Designing a nanobody against an actinomycete carrier domain

The surface this nanobody covers is a run of short helical stretches and loops, where small hydrophobic patches lie among acidic side chains. It belongs to a carrier domain-containing protein from Actinomycetes. Every structure and every effect on binding described here is computed, and none has been measured.

Target sequence: MSAPVASAAAVTVADRVRVALRLQFGALVDPVGADDLLSDALGDRYDSLAALECVCRIESTFGIEVDFVEHDIRHHFSTLRLIAEFVAERLEDLAVLGGATDS

Starting nanobody: QVQLVESGGGLVQAGGSLRLSCAASGFTVSDSFMYWYRQAPGKEREWVAAIKPRTGSTEYADSVKGRFTISRDNAKNTVYLQMNSLKPEDTAVYYCYVPGKEGYWGQGTQVTVSA

Modelled complex:
Amino acid sequence: MSAPVASAAAVTVADRVRVALRLQFGALVDPVGADDLLSDALGDRYDSLAALECVCRIESTFGIEVDFVEHDIRHHFSTLRLIAEFVAERLEDLAVLGGATDS
Amino acid sequence: QVQLVESGGGLVQAGGSLRLSCAASGFTVSDSFMYWYRQAPGKEREWVAAIKPRTGSTEYADSVKGRFTISRDNAKNTVYLQMNSLKPEDTAVYYCYVPGKEGYWGQGTQVTVSA
Repeated sequence: MSAPVASAAAVTVADRVRVALRLQFGALVDPVGADDLLSDALGDRYDSLAALECVCRIESTFGIEVDFVEHDIRHHFSTLRLIAEFVAERLEDLAVLGGATDS
Repeated sequence: QVQLVESGGGLVQAGGSLRLSCAASGFTVSDSFMYWYRQAPGKEREWVAAIKPRTGSTEYADSVKGRFTISRDNAKNTVYLQMNSLKPEDTAVYYCYVPGKEGYWGQGTQVTVSA
């Protein structure tokens, strides 16, 4: 990894997820609470295509890969909290695998 | 069909108050998230306040917390924005917004706060 990002080290996964969704939805995501259904709070702007775009953006932001066959994307990407929890789990899995391979 | 009609904007001196109204038709305001946004010239549209379906829980942008209050009158199917302690920085066109097909915005109402 490049030089440490001290401010990013203090920033939670949830905060980074919100920033990533703000790139996609702009100010429309600002009122959305962590437990609000995105499909309700954003309406038809959060349709199936937008959810797939959100997955791609999250993959790029966090350096993770999402397996659509293995994971219920509709569930995991239904709220900001669930997205953050999914990302945190994927990052933890990567950390375990990285430790196991001993660089 | 969904319609949102804002009213109540105008010219007011700094420190003054205004109440904006958003009359809704084609849906029930208490069944939906309802939002106020604003847009100053040359700036991006920004969120101001939200009121949630059923419970009526409210949220506010930091810049307006303690000064603005969103509310609704279900009998009139209308959402309000009470704006107190207005500042020149609050000058903008204010829009009511409901999530839905293609995003339903009102025409907006101009608020101008003079120093």

Residues are numbered sequentially along each chain, without an antibody numbering scheme. In the starting model, the binder's Y37, Y97 and W105 gather around target L28, while its Y35 and W47 meet target P31. Binder F33, K52 and P99 cover parts of the stretch from target D36 to L42, and the backbone of the CDR3 loop reaches target D44. Each variant is made from, and compared with, the best design so far, called the template.

What does Y35F, in CDR1, do to the binder's affinity for the target?

Result: It lowers the predicted affinity. Y35 rests against target P31 and hydrogen-bonds to the backbone of target A41. Phenylalanine keeps the ring but lacks the hydroxyl, and the variant cannot be placed reliably on the target. That hydrogen bond probably helps to anchor the binder.

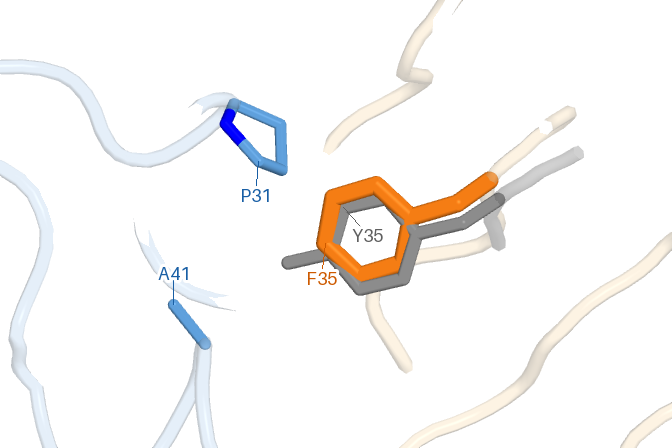
Y35F beside target P31 and A41, with the old side chain in gray, the new one in orange and target residues in blue. Dashes in these pictures mark polar contacts in a single prediction; only those that persist from model to model count as bonds in the text.

Will the target be bound less tightly after G103D, in CDR3?

Result: Yes, less tightly, the prediction says. G103 makes no lasting contact with the target, yet aspartate here leaves the binding position uncertain. Lost contacts cannot explain this, though the loop may need glycine's flexibility or small size.

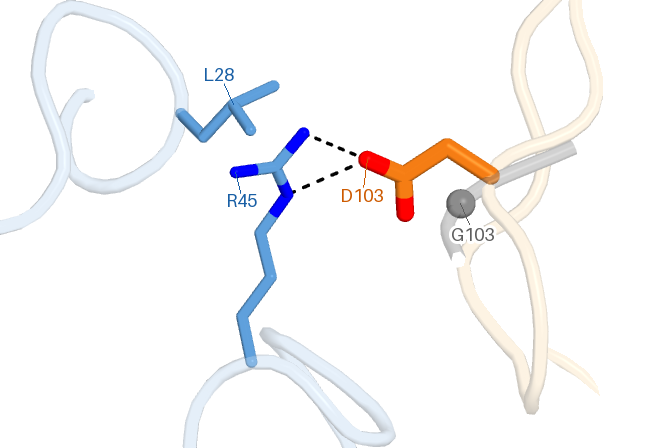
G103D with target L28 and R45.

Do F33S and Y35R together, both in CDR1, reduce binding to the target?

Result: Yes, they greatly reduce predicted binding. F33 lies against target D36, D40 and A41, and Y35 touches both P31 and A41. A small polar side chain and a long charged one replace these rings, and no dependable pose remains. The loss cannot be divided between the two changes.

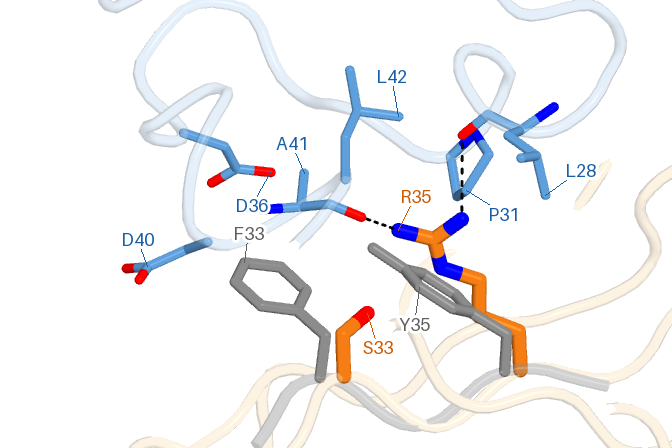
F33S and Y35R with target L28, P31, D36, D40, A41 and L42.

What does A50N, in CDR2, do to affinity?

Result: It lowers the computed affinity. Both alanine and asparagine only graze target P31. Elsewhere, binder E44 gains a salt bridge with target R22, and the backbone of binder E102 gains a hydrogen bond to target R45. These gains do not explain the decline. A larger, polar side chain may simply sit poorly beside the proline.

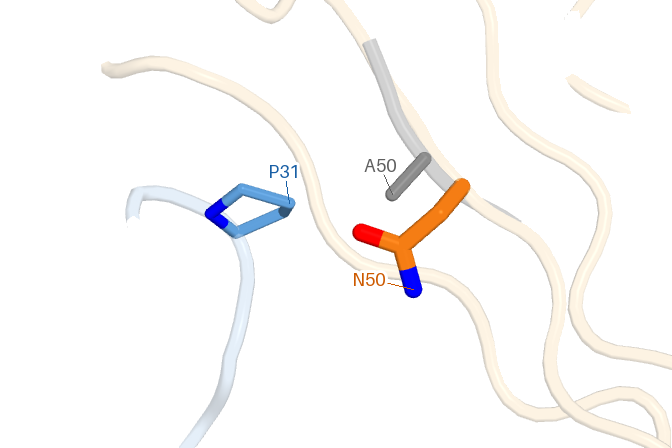
A50N beside target P31.

Will the target be bound less tightly after K52R, also in CDR2?

Result: No, it is predicted to be bound more tightly. Arginine keeps lysine's salt bridge with target D36, and the backbone of binder E102 gains a hydrogen bond to target R45. That bond also appears with A50N, so it is unlikely to be the whole reason. Arginine's broad, flat charged group may pair better with the aspartate. K52R joins the template.

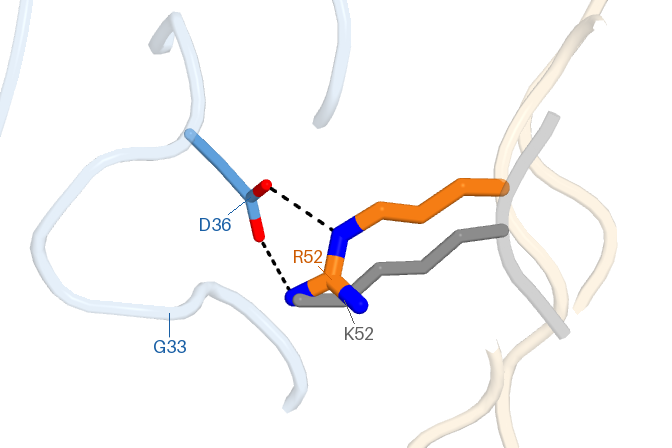
K52R with target G33 and D36.

Does G100E, in CDR3, reduce binding?

Result: No, it increases modelled binding. G100 brushes the target from L42 to R45, whereas the glutamate has no consistent contact. Next door, binder K101 stops resting against target D44, and its hydrogen bond to that residue now runs from backbone to backbone. The benefit may therefore come from the shape of the loop. G100E is carried forward.

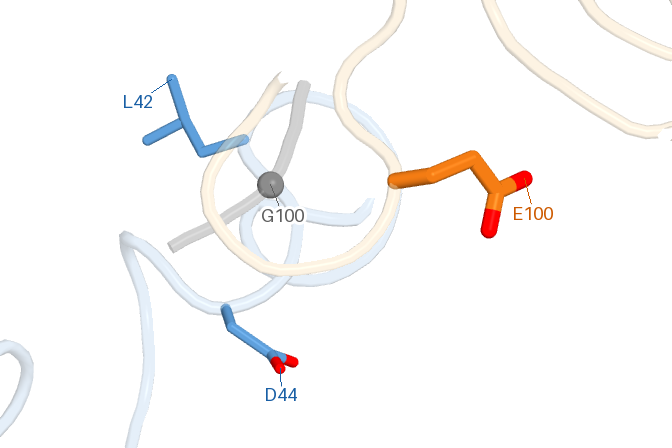
G100E with target L42 and D44.

What does Y97I, at the base of CDR3, do to affinity?

Result: It sharply lowers the predicted affinity. In this template, Y97 leans on target L28 and hydrogen-bonds to target R45. The shorter isoleucine does neither. Binder E102 also loses its bond to R45, and K101 returns to its earlier type of bond with D44. Hydrophobic character alone seems insufficient without tyrosine's reach and hydroxyl.

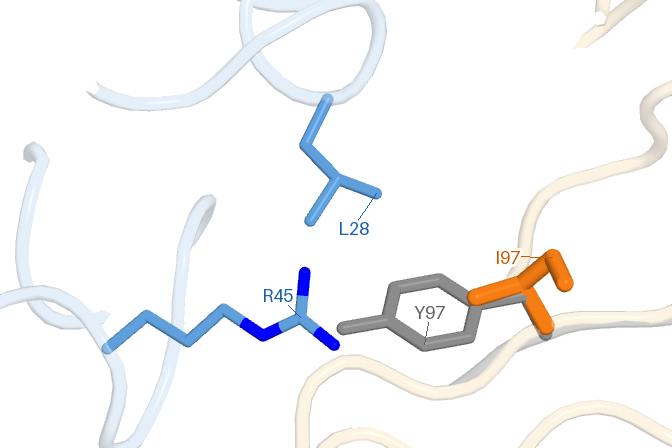
Y97I with target L28 and R45.

Will the target be bound less tightly after F33H?

Result: Yes, far less tightly in the model. Histidine offers a smaller, more polar ring than the one covering target D36, D40 and A41, and the binder no longer settles in a clear position. Being aromatic is apparently not enough here.

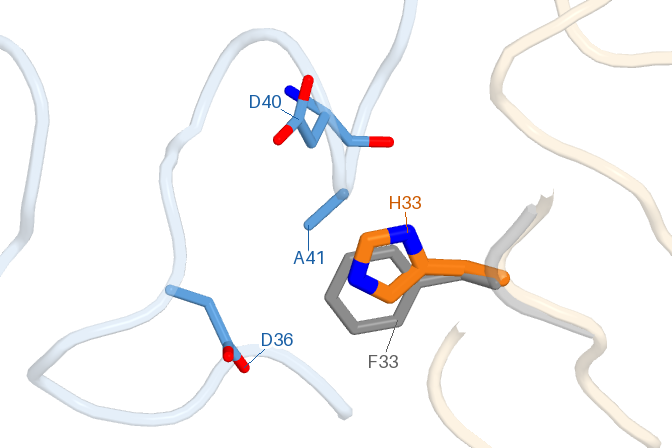
F33H laid onto the earlier design's pose, with target D36, D40 and A41.

Does R52H reduce binding?

Result: Yes, predicted binding falls a long way. The salt bridge with target D36 gives way to a glancing contact, as fits a shorter, mostly uncharged side chain. A new backbone hydrogen bond between binder P99 and target G43 does not compensate.

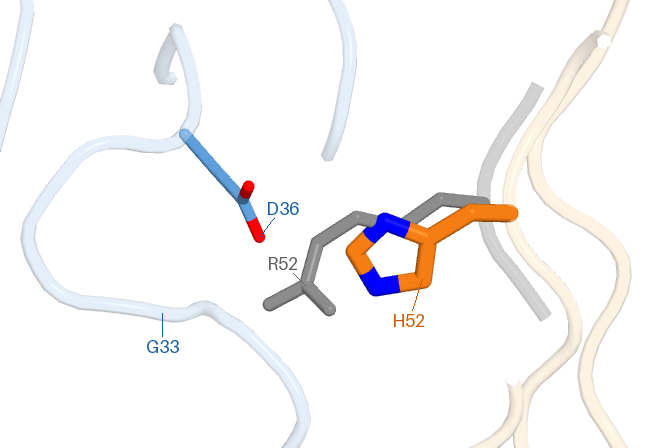
R52H with target G33 and D36.

What does F33P do to affinity?

Result: It lowers the computed affinity greatly, and the pose becomes uncertain. Proline has little of phenylalanine's reach toward target D36, D40 and A41, and its rigid backbone may also distort CDR1.

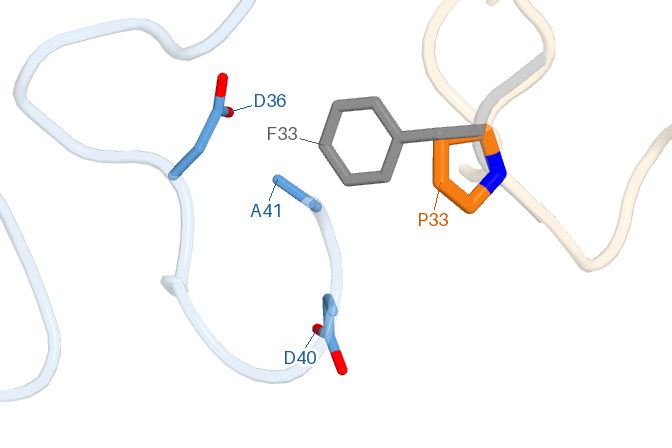
F33P laid onto the earlier design's pose, with target D36, D40 and A41.

Will the target be bound less tightly after F33L?

Result: Yes, it is expected to be bound much less tightly. Leucine is hydrophobic, but it is branched where phenylalanine is flat, and the model finds no reliable placement. The patch at target D36, D40 and A41 seems sensitive to shape.

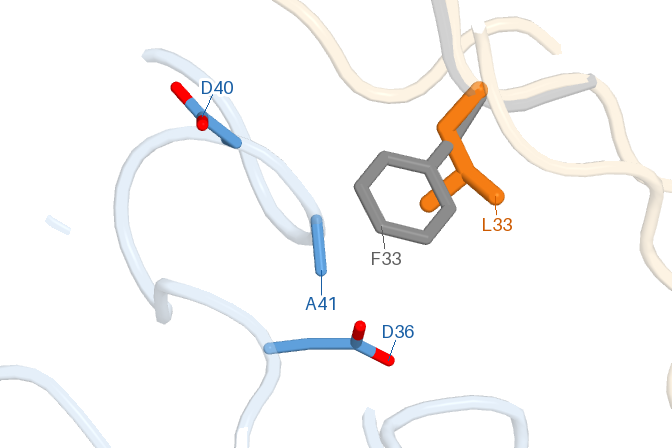
F33L laid onto the earlier design's pose, with target D36, D40 and A41.

Do F33S and R52Y together reduce binding?

Result: Yes, they reduce predicted binding severely. Both original side chains meet target D36, one by packing and one by charge. The variant gives up the ring at 33 and the charge at 52, and its position is unresolved. This pair alone cannot show which matters more.

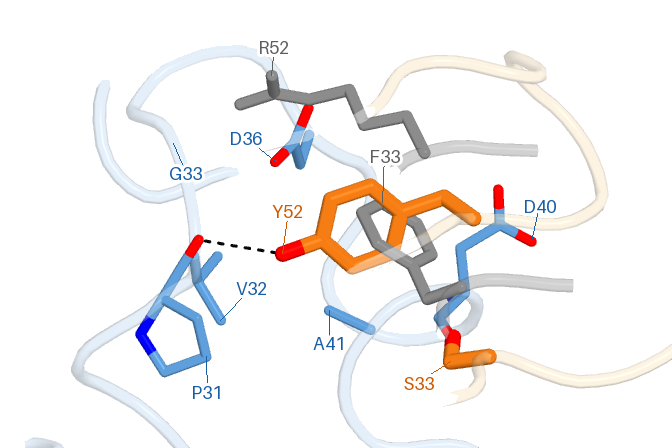
F33S and R52Y with target P31, V32, G33, D36, D40 and A41.

What does R52Y do to affinity on its own?

Result: It lowers the modelled affinity steeply, again with no trustworthy pose. Tyrosine can donate a hydrogen bond but cannot form a salt bridge with target D36. This change is enough for a large loss even with F33 in place.

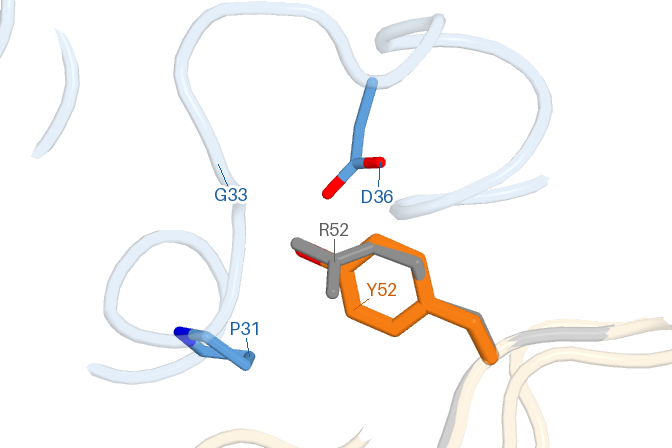
R52Y laid onto the earlier design's pose, with target P31, G33 and D36.

Will the target be bound less tightly after T55D in CDR2 and E102R in CDR3?

Result: No, more tightly, by prediction. Position 55 has no stable contact before or after. R102 keeps the backbone hydrogen bond that E102 makes to target R45, adds a hydrogen bond to the backbone of target D44, and lies along R45 despite their like charges. The new contacts suggest a role for R102, but neither change is tested alone. Both enter the template.

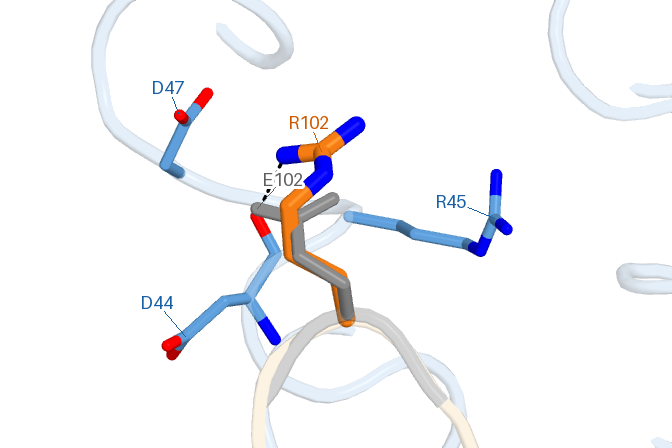
E102R with target D44, R45 and D47.

Does F33P reduce binding when made in this updated template?

Result: Yes, it greatly reduces computed binding. Without the ring over target D36, D40 and A41, the pose is once more uncertain. The changes at 55 and 102 do not make proline tolerable.

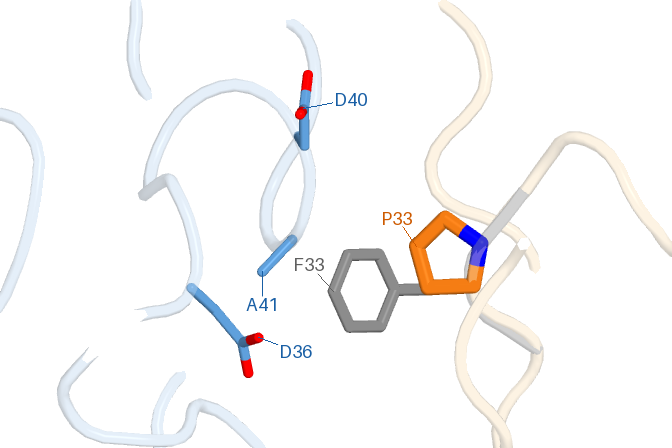
F33P laid onto the earlier design's pose, with target D36, D40 and A41.

What does F33W do to affinity?

Result: Nothing meaningful, as predicted affinity holds steady. Tryptophan covers the same target residues, D36, D40 and A41, and binder Y97 regains a hydrogen bond to target R45 that the current template lacks. A broad, largely hydrophobic ring seems to suit the site, with no reward for extra size. The template keeps F33.

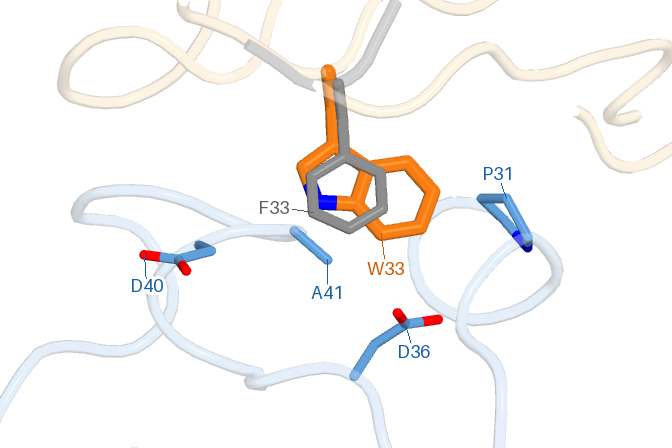
F33W with target P31, D36, D40 and A41.

Will the target be bound less tightly after P99R, in CDR3?

Result: Yes, much less tightly in the prediction. P99 nestles against target A41 and L42, and with arginine the binder has no well-defined placement. A long charged side chain probably fits this nonpolar spot poorly, and the loop may also miss proline's stiffness.

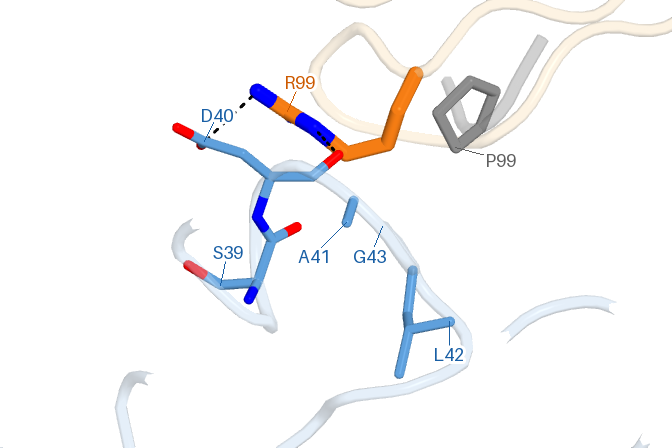
P99R with target S39, D40, A41, L42 and G43.

Does F33A reduce binding?

Result: Yes, it reduces modelled binding. Alanine loses hold of target D36, D40 and A41, and binder Y35 loses its hydrogen bond to the A41 backbone. Binder R54 gains a salt bridge with D40, which might be why the drop is milder than with histidine, leucine or proline.

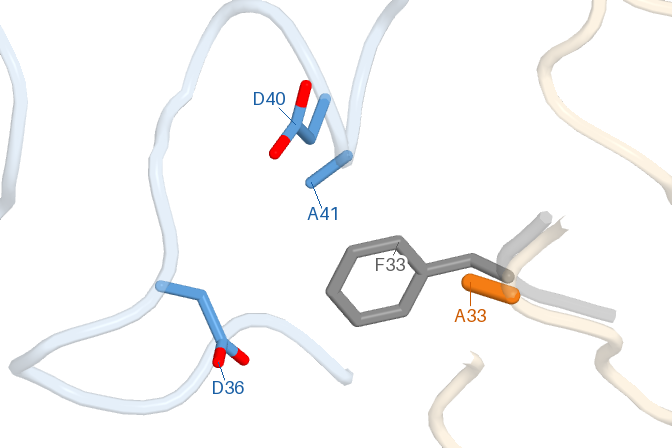
F33A with target D36, D40 and A41.

What do Y35R and R52I together do to affinity?

Result: They lower the predicted affinity greatly, leaving no credible pose. The variant gives up the tyrosine that meets target P31 and A41, along with the charge that pairs with target D36. Other changes at each position are harmful alone, so both may contribute.

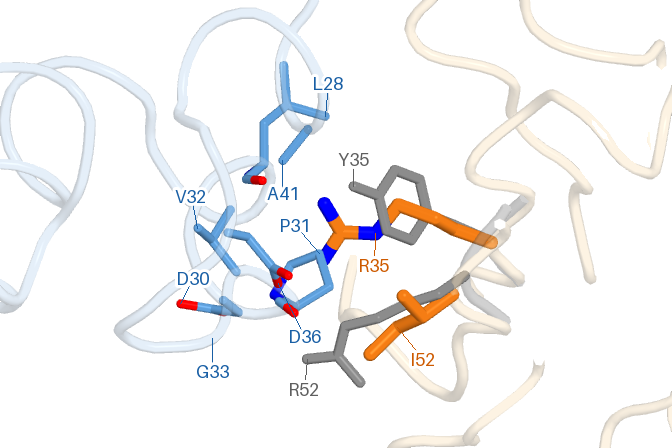
Y35R and R52I laid onto the earlier design's pose, with target L28, D30, P31, V32, G33, D36 and A41.

The best design overall carries K52R, T55D, G100E and E102R. It is predicted to bind far better than the starting nanobody, and its interface is modelled with confidence.

Final nanobody: QVQLVESGGGLVQAGGSLRLSCAASGFTVSDSFMYWYRQAPGKEREWVAAIRPRDGSTEYADSVKGRFTISRDNAKNTVYLQMNSLKPEDTAVYYCYVPEKRGYWGQGTQVTVSA

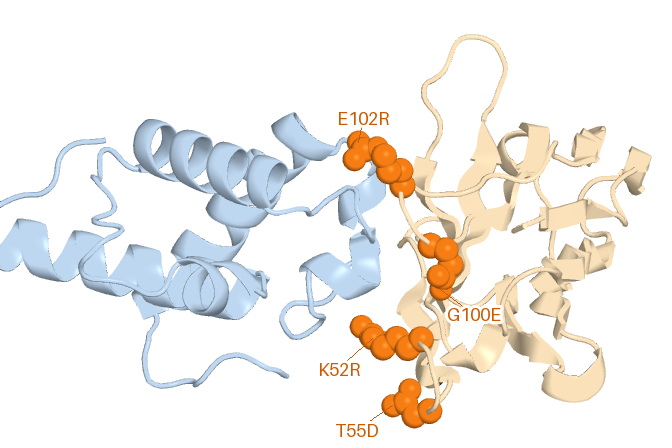
The final complex, with the target in pale blue, the binder in pale orange and the side chains that differ from the start as orange spheres.

What does this target want from a binder? The predictions favor a broad ring at binder position 33, phenylalanine or tryptophan, over target D36, D40 and A41. They favor tyrosine at 35, with its hydroxyl on the A41 backbone, and a long positive side chain at 52 to pair with D36, arginine ahead of lysine. Tyrosine at 97 against target L28 and proline at 99 against A41 and L42 each outperform the replacement tried. Binder Y37, W47 and W105 supply further aromatic contacts from target A27 to P31, though they are never varied.

In CDR3, the predictions favor backbone hydrogen bonds to target D44 and R45, with glutamate at 100 and with arginine at 102, the latter tested only alongside aspartate at 55. They weigh against shrinking the ring at 33, removing the hydroxyl at 35 or the charge at 52, and putting isoleucine at 97 or arginine at 99. They also favor keeping the small A50 and G103 over the larger polar residues tried, even though these positions hardly meet the target.